Mutating a helical minibinder against a DUF1330 domain-containing protein

The starting design was an 81-residue minibinder that laid its first and fourth helices against a largely helical face of its target, a DUF1330 domain-containing protein from an Alphaproteobacteria bacterium. All structures and effects on binding described here were computed rather than measured.

Target sequence: MTAYLVAFGRVHKPEMMPEHEQHTPAVVAEYGGRYLVRGGTVVTLEGPAEDRRVVVVEFPDMASAQAFYESSGYRRVRDHLGDAVTADMFLLEGSCDEGQTKGKS

Starting binder sequence: SELNRFYGEALKGIVKGEDPEELFERLREKYKDNPVVQKVIDKVLKEIREKGLSAKDKEAIFDILFDNVIEARKELKKRAQ

Structure prediction before any mutation:
Amino acid sequence: MTAYLVAFGRVHKPEMMPEHEQHTPAVVAEYGGRYLVRGGTVVTLEGPAEDRRVVVVEFPDMASAQAFYESSGYRRVRDHLGDAVTADMFLLEGSCDEGQTKGKS
Amino acid sequence: SELNRFYGEALKGIVKGEDPEELFERLREKYKDNPVVQKVIDKVLKEIREKGLSAKDKEAIFDILFDNVIEARKELKKRAQ
Repeated sequence: MTAYLVAFGRVHKPEMMPEHEQHTPAVVAEYGGRYLVRGGTVVTLEGPAEDRRVVVVEFPDMASAQAFYESSGYRRVRDHLGDAVTADMFLLEGSCDEGQTKGKS
Repeated sequence: SELNRFYGEALKGIVKGEDPEELFERLREKYKDNPVVQKVIDKVLKEIREKGLSAKDKEAIFDILFDNVIEARKELKKRAQ
């Protein structure tokens, strides 16, 4: 079952981002992840305007996504950033359960 | 900057599973005229050798590289102020 890491972030100190922007993708790749959304334009369709930076990373499964989040490589970058970036982050299980998809043809 | 370019190249090599000795010695030659990059490479190779790390130890090498690049940036900021 694929998993997704979704982050809504706000960069308060852009000068601290270069290492995060280079290092984090390398660690993501090590855990089998790939970026689907990386700070692209956000268009709010309903509800309060969303003006934060959005990142979506796809992982092979929840275990891989969790291992990435807990990895020393990611924790080092995240801890270094501290309050230079504030974010809401979520791990989401994908909906590719074979039992659930069989009824939709 | 040359430090940013070095960092990106080092990360790519680690992800590909290149031998860290070969990777960082190649980058040492490429950036031979940059003393900041040379100092980072010296420290990284020293730690890799002391801990006996190889291409399979990607996370440990990521950590070593990150810590030393961050330290180098702090030193550069300090000199610019």

Helix 1 of the binder, through Asn4, Tyr7, Leu11 and Val15, followed the target helix bearing Glu19, Gln22, His23 and Ala26. Helix 4, from Lys58 to Arg73, met that same helix and a second one bearing target Ser72, Arg76, Val77 and His80. Each step mutated the best design so far, called the template.

Step 1. Phe66 to Ala with Arg73 to Lys, both in helix 4, placed the variant below the template in predicted binding. Phe66 had rested against target His23, Arg76, Val77 and His80, and Arg73 had formed a salt bridge with target Glu19. The variant could not be placed reliably on the target. Lysine keeps the charge whereas alanine discards the whole ring, so Ala66 was the likelier cause, though the pair did not prove it.

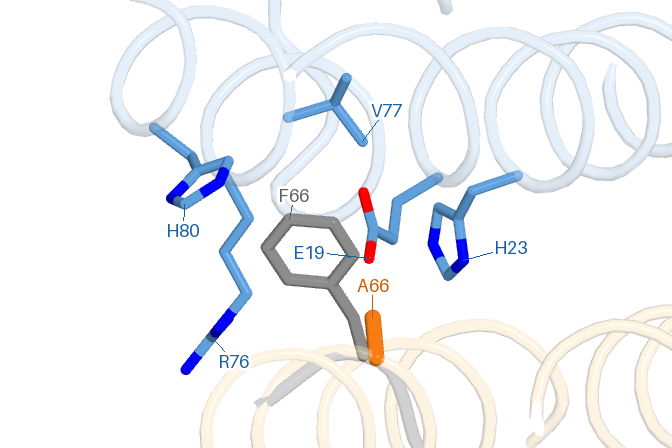
Phe66 to Ala, overlaid on the template's pose near target His23, Arg76, Val77 and His80, with the old side chain gray, the new one orange and target residues blue. Throughout, dashed lines are the polar contacts of just the one model drawn; some don't hold up in repeat predictions, and the text doesn't count them.

Step 2. For Tyr7 to Gln in helix 1 with Glu59 to Asp in helix 4, the computed verdict was unfavorable. Tyr7 had lain against target Glu19, Gln22 and His23, hydrogen bonding to the histidine, while Glu59 had hydrogen bonded to target Tyr31. No dependable binding geometry emerged, and the two effects could not be separated.

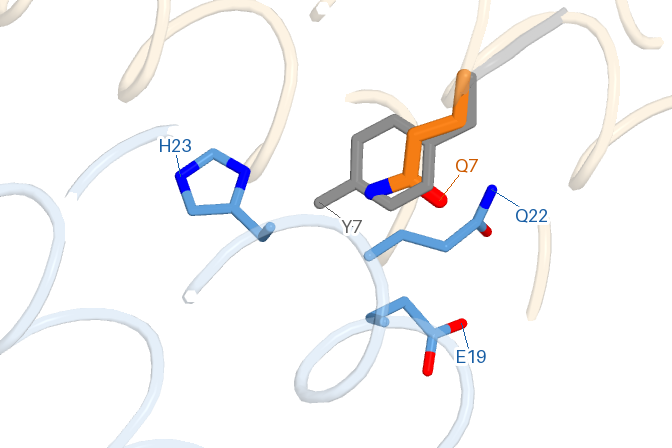
Tyr7 to Gln, overlaid on the template's pose beside target Glu19, Gln22 and His23.

Step 3. The prediction for Phe66 to Leu alone was a loss, and the variant's position on the target was uncertain. Leucine is hydrophobic but smaller than phenylalanine and not flat. The site between target His23, Arg76, Val77 and His80 therefore seemed to need the size or shape of the ring.

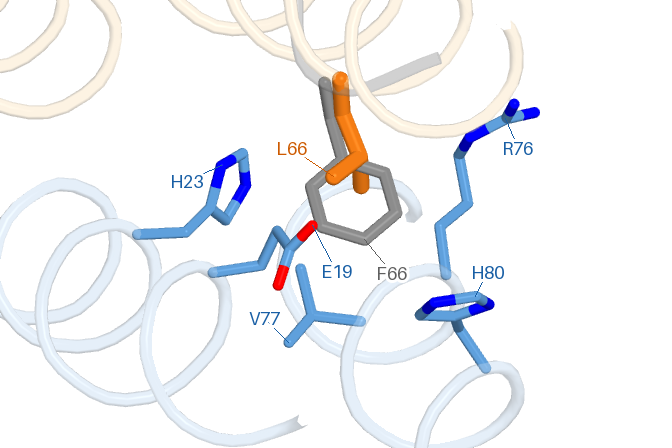
Phe66 to Leu among target Glu19, His23, Arg76, Val77 and His80.

Step 4. With Glu59 to Asp and Asp63 to Val, both in helix 4, modelled binding was greatly improved, and this variant became the template. Asp59 kept the hydrogen bond to target Tyr31 and settled against it, despite the nearby like charge of target Glu30. Asp63 had made hydrogen bonds to target Ser72 and the Gly73 backbone, plus a salt bridge to Arg76. Val63 gave these up but stayed against Ser72 and Arg76. Binder Phe62 also reached target His23, while Lys58 lost its salt bridge to Glu30. A nonpolar side chain at 63 may have spared the cost of stripping water from a carboxylate, but neither mutation was tested alone.

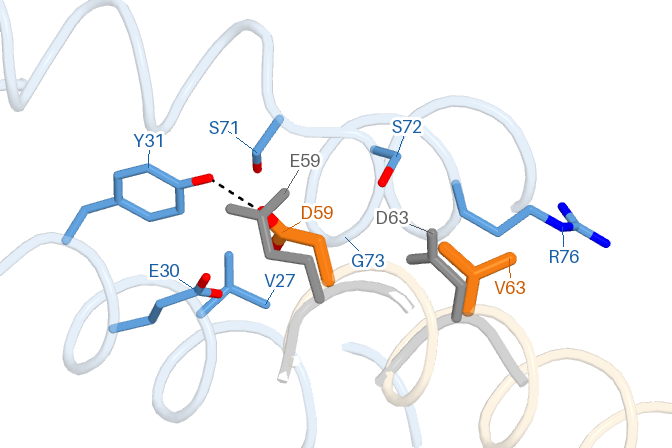
Glu59 to Asp and Asp63 to Val, with target Glu30, Tyr31, Ser72, Gly73 and Arg76.

Step 5. When Tyr7 to Leu and Asp59 to Gly were introduced, predicted affinity fell sharply, and no trustworthy complex was obtained. Leucine could not supply the tyrosine's hydrogen bond to target His23, and glycine left no side chain to meet target Tyr31. Glycine also tends to destabilize helices, so several explanations remained open.

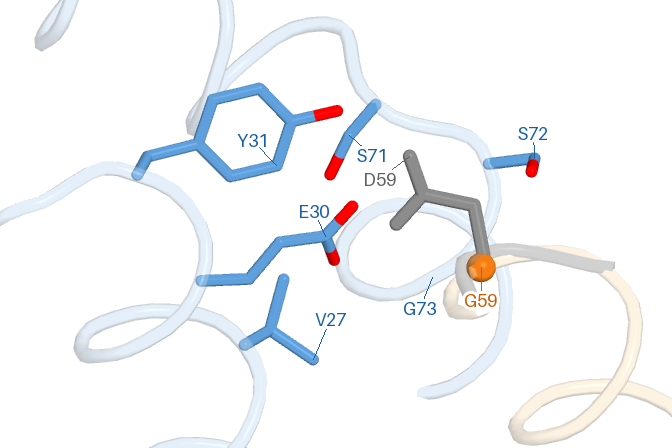
Asp59 to Gly, overlaid on the template's pose near target Val27, Glu30 and Tyr31.

Step 6. Tyr7 to Thr with Arg73 to Lys was predicted to weaken binding greatly. The template's ring against target His23 gave way to a small polar group, and its partner for target Glu19 became shorter. The model found no settled placement, so the contacts actually lost were unknown.

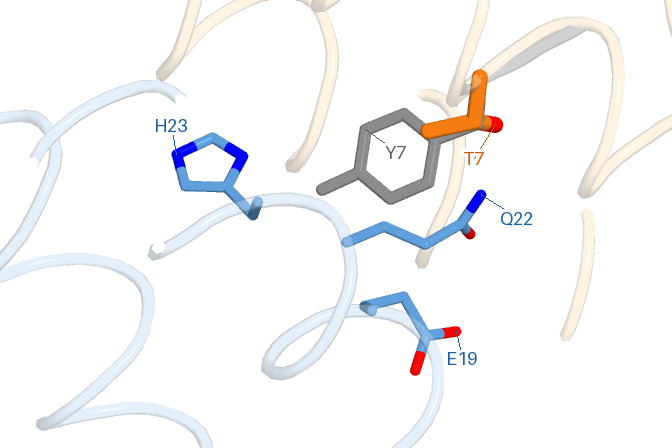
Tyr7 to Thr, overlaid on the template's pose beside target Glu19, Gln22 and His23.

Step 7. Asn4 to Arg in helix 1 with Val69 to His in helix 4 ranked above the template in predicted binding, and both were carried forward. Arg4 kept the backbone hydrogen bond with target Gln22 and added contact with Gln22 and Pro18. Val69 had only grazed target Glu19, whereas His69 lay against it and formed a hydrogen bond, although binder Arg73 lost some contact there. Both longer side chains reached more of the target, and either could have supplied the gain.

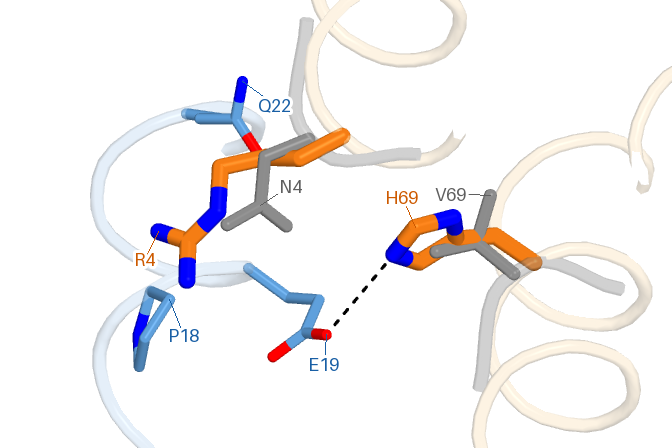
Asn4 to Arg and Val69 to His, with target Pro18, Glu19 and Gln22.

Step 8. For Leu11 to Val in helix 1 with Phe66 to Leu, the computed verdict was strongly unfavorable. Leu11 had covered target Gln22, His23 and Ala26, but the shorter valine only brushed Gln22 and Ala26. Leu66 kept the ring's neighbors, while binder Phe62 lost target Glu30 and Arg73 gained contacts at Glu15 and Glu19. Since Leu66 had already fared poorly alone, the loss could not be assigned simply to Val11.

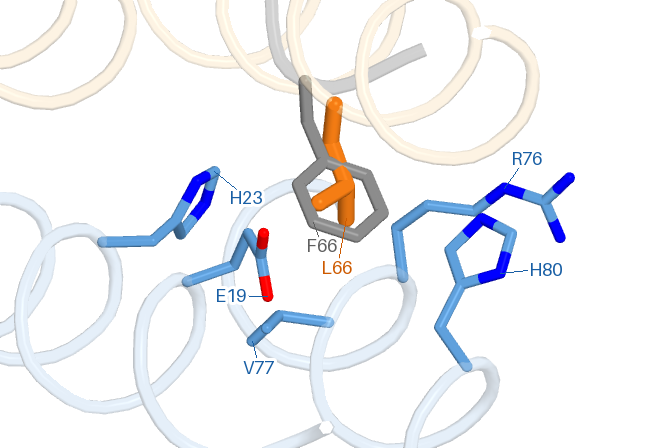
Phe66 to Leu, with target Glu19, His23, Arg76, Val77 and His80 drawn.

Step 9. The prediction for Tyr7 to Val alone was a large gain, making this variant the template. Val7 still touched target Gln22 and His23, without the tyrosine's hydrogen bond. In helix 4, Leu65 and His69 now met His23, and His69 switched its hydrogen bond from target Glu19 to His23. Phe62 lost contact with His23, and Phe66 with Glu19. The bulky tyrosine had apparently kept helix 4 from closing around the target histidine, so giving up one hydrogen bond allowed a better overall fit.

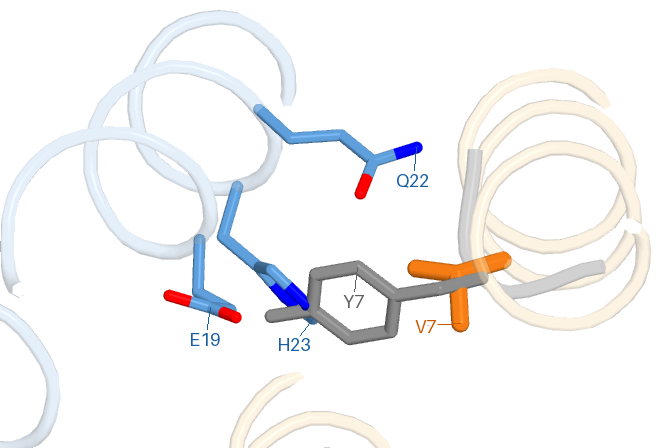
Tyr7 to Val beside target Glu19, Gln22 and His23.

Step 10. With Val7 to Tyr and Asp59 to Glu, both returns to starting residues, modelled binding was severely impaired. Tyr7 regained its hydrogen bond to target His23, and binder Leu65 and His69 lost their hold on that residue. Glu59 kept target Tyr31 and bonded to the Gly73 backbone, and binder Lys58 recovered its salt bridge to Glu30. These polar additions did not compensate, and step 9 suggested that the tyrosine explained much of the loss.

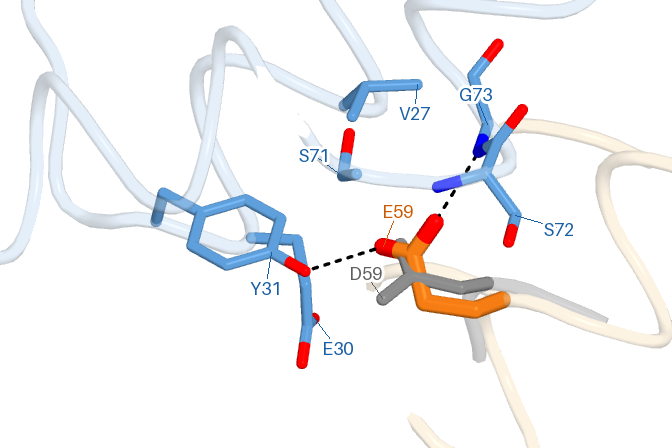
Asp59 to Glu, with target Glu30, Tyr31, Ser72 and Gly73.

Step 11. When Leu65 to Val and Arg73 to Ile were put into helix 4, predicted affinity held about steady, and the template was retained. Val65 made only glancing contact with target His23. Ile73 still touched target Glu19 but could not form the salt bridge, and binder Arg4 gained a hydrogen bond to Gln22. Neither the salt bridge nor the full reach of Leu65 seemed essential, unless opposing effects had cancelled.

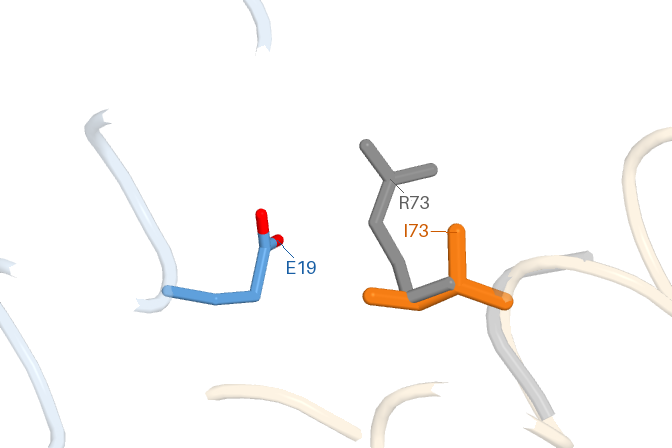
Arg73 to Ile next to target Glu19.

Step 12. Leu11 to Val with Asp67 to Tyr, the latter in helix 4, was predicted to weaken binding markedly. The pair shortened the side chain over target Ala26 and replaced a salt-bridge partner of target Arg76 with a bulky neutral ring. The variant had no reliable docked position, and either mutation could have been responsible.

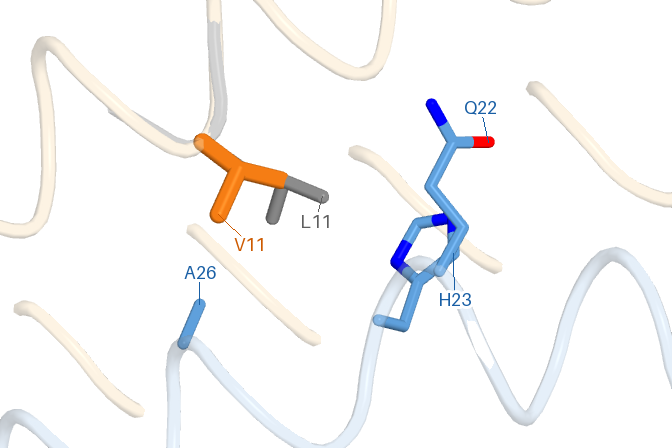
Leu11 to Val, overlaid on the template's pose near target Gln22, His23 and Ala26.

Step 13. Val7 to His with Lys58 to His, the latter in helix 4, ranked far below the template in predicted binding. His7 hydrogen bonded to target His23, and His58 added a hydrogen bond to target Glu30. However, binder Leu65 lost contact with His23, and His69 lost its hydrogen bond there. This echoed Tyr7 and suggested that a ring at 7 competed with helix 4, though His58 may have contributed.

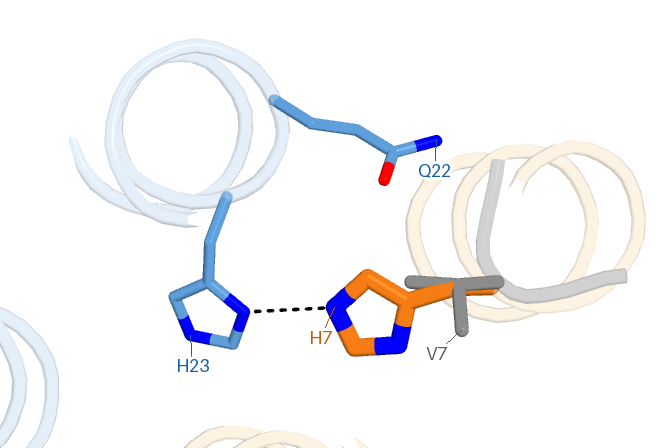
Val7 to His beside target Gln22 and His23.

Step 14. For Leu11 to Met alone, the computed verdict was strongly unfavorable. Met11 kept target His23 and Ala26 but lost Gln22, and binder Leu65 also came away from His23. The unbranched, flexible methionine probably filled this space less well than leucine, despite being similarly nonpolar.

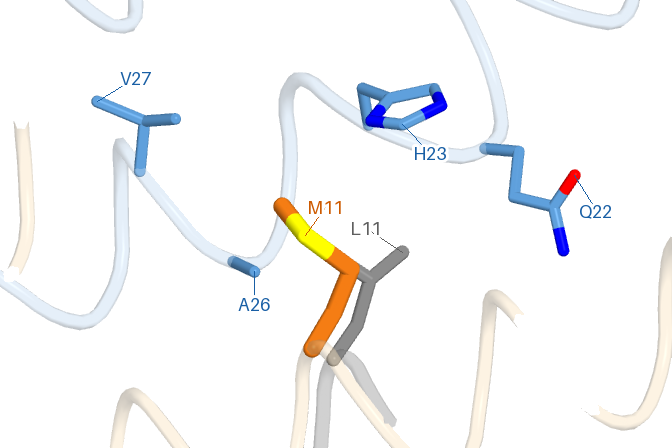
Leu11 to Met, with target Gln22, His23, Ala26 and Val27.

Step 15. The prediction for Val7 to Thr alone was a large loss. Thr7 left target Gln22 and scarcely reached His23, and binder Leu65 again lost His23. Threonine has nearly the shape of valine, with a hydroxyl in place of one methyl, so the position appeared to need nonpolar character as well as small size.

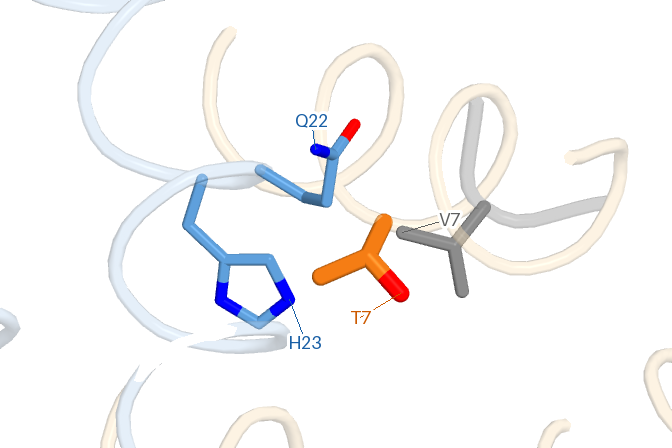
Val7 to Thr beside target Gln22 and His23.

Step 16. With Asp59 to Gln and His69 to Gln, modelled binding was greatly impaired. Asp59 had engaged target Tyr31, while His69 had touched target Glu19 and hydrogen bonded to His23. Glutamine can also form hydrogen bonds, but it lacks both the charge and the ring. Without a credible model of the complex, neither position could be singled out.

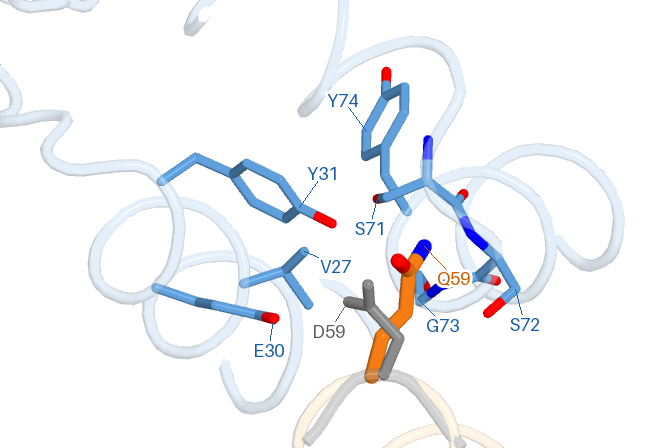
Asp59 to Gln, overlaid on the template's pose near target Glu30, Tyr31, Ser72 and Gly73.

Step 17. When Asp59 to Leu and Phe66 to Ser were introduced, predicted affinity dropped steeply, and the binder's placement became uncertain. Leu59 could not hydrogen bond to target Tyr31, and the small, polar Ser66 could not replace the ring between target His23 and His80. The result agreed with earlier losses at 66 but said little about 59 alone.

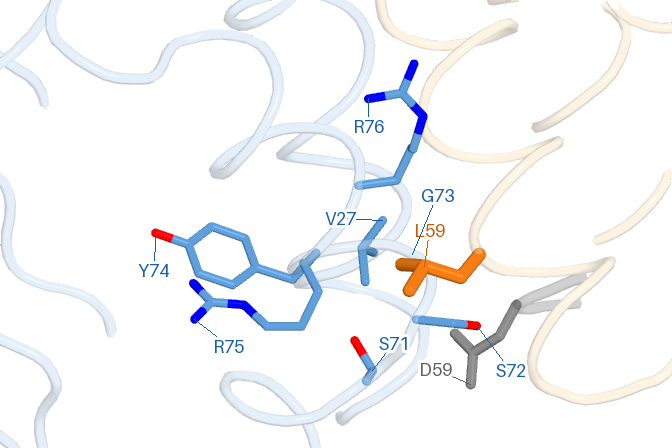
Asp59 to Leu, overlaid on the template's pose near target Val27, Ser72, Gly73 and Arg76.

Step 18. Val15 to Ala, in helix 1, was predicted to leave binding about unchanged, and the template stayed. Val15 had touched target Ala26, whereas Ala15 made no consistent contact. This peripheral interaction apparently contributed little.

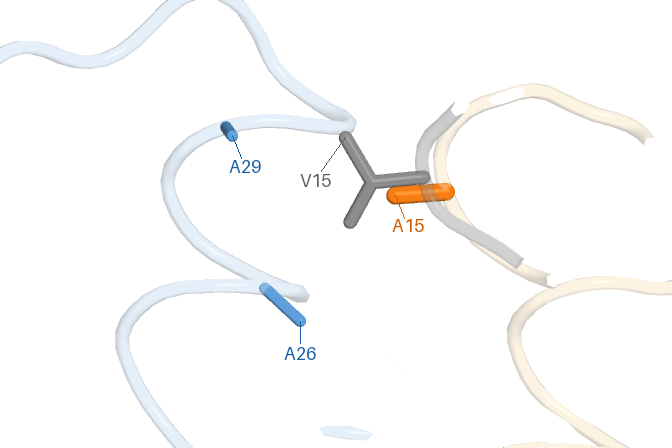
Val15 to Ala near target Ala26 and Ala29.

The best design was the template from step 9, carrying Asn4 to Arg, Tyr7 to Val, Glu59 to Asp, Asp63 to Val and Val69 to His. Its interface was modelled with confidence, and its predicted binding was far better than that of the starting design.

Final binder sequence: SELRRFVGEALKGIVKGEDPEELFERLREKYKDNPVVQKVIDKVLKEIREKGLSAKDKDAIFVILFDNHIEARKELKKRAQ

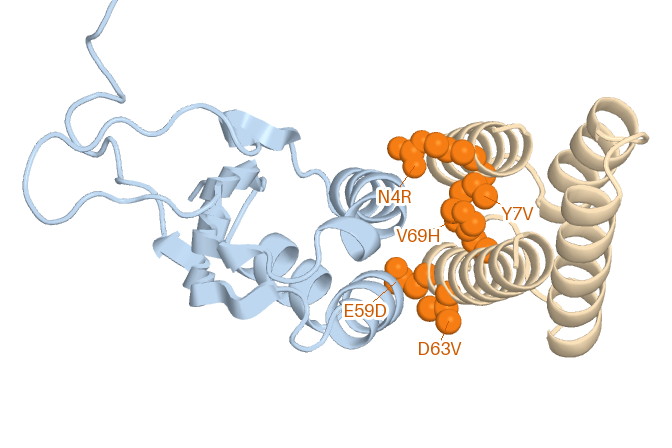
The whole final complex, with the target pale blue, the binder pale orange and side chains that differ from the start as orange spheres.

For this target, the predictions favored a close fit around its His23. The clearest preferences in the binder were a small, nonpolar valine at 7, leucine at 11, and an aromatic phenylalanine at 66 spanning target His23, Arg76, Val77 and His80. Paired mutations gave less direct support to Asp59 against target Tyr31, Val63 against Ser72 and Arg76, Arg4 at Gln22, and His69 at Glu19 and His23. Binder Phe62, over target Ala26, Val27 and Glu30, was never varied, and Asp67, opposite Arg76, was never varied alone. Positions 15, 65 and 73 tolerated some nonpolar replacements. The predictions argued against rings or polar groups at 7, methionine at 11, smaller side chains at 66, and added hydrogen bonds that came at the expense of helix 4's fit against His23.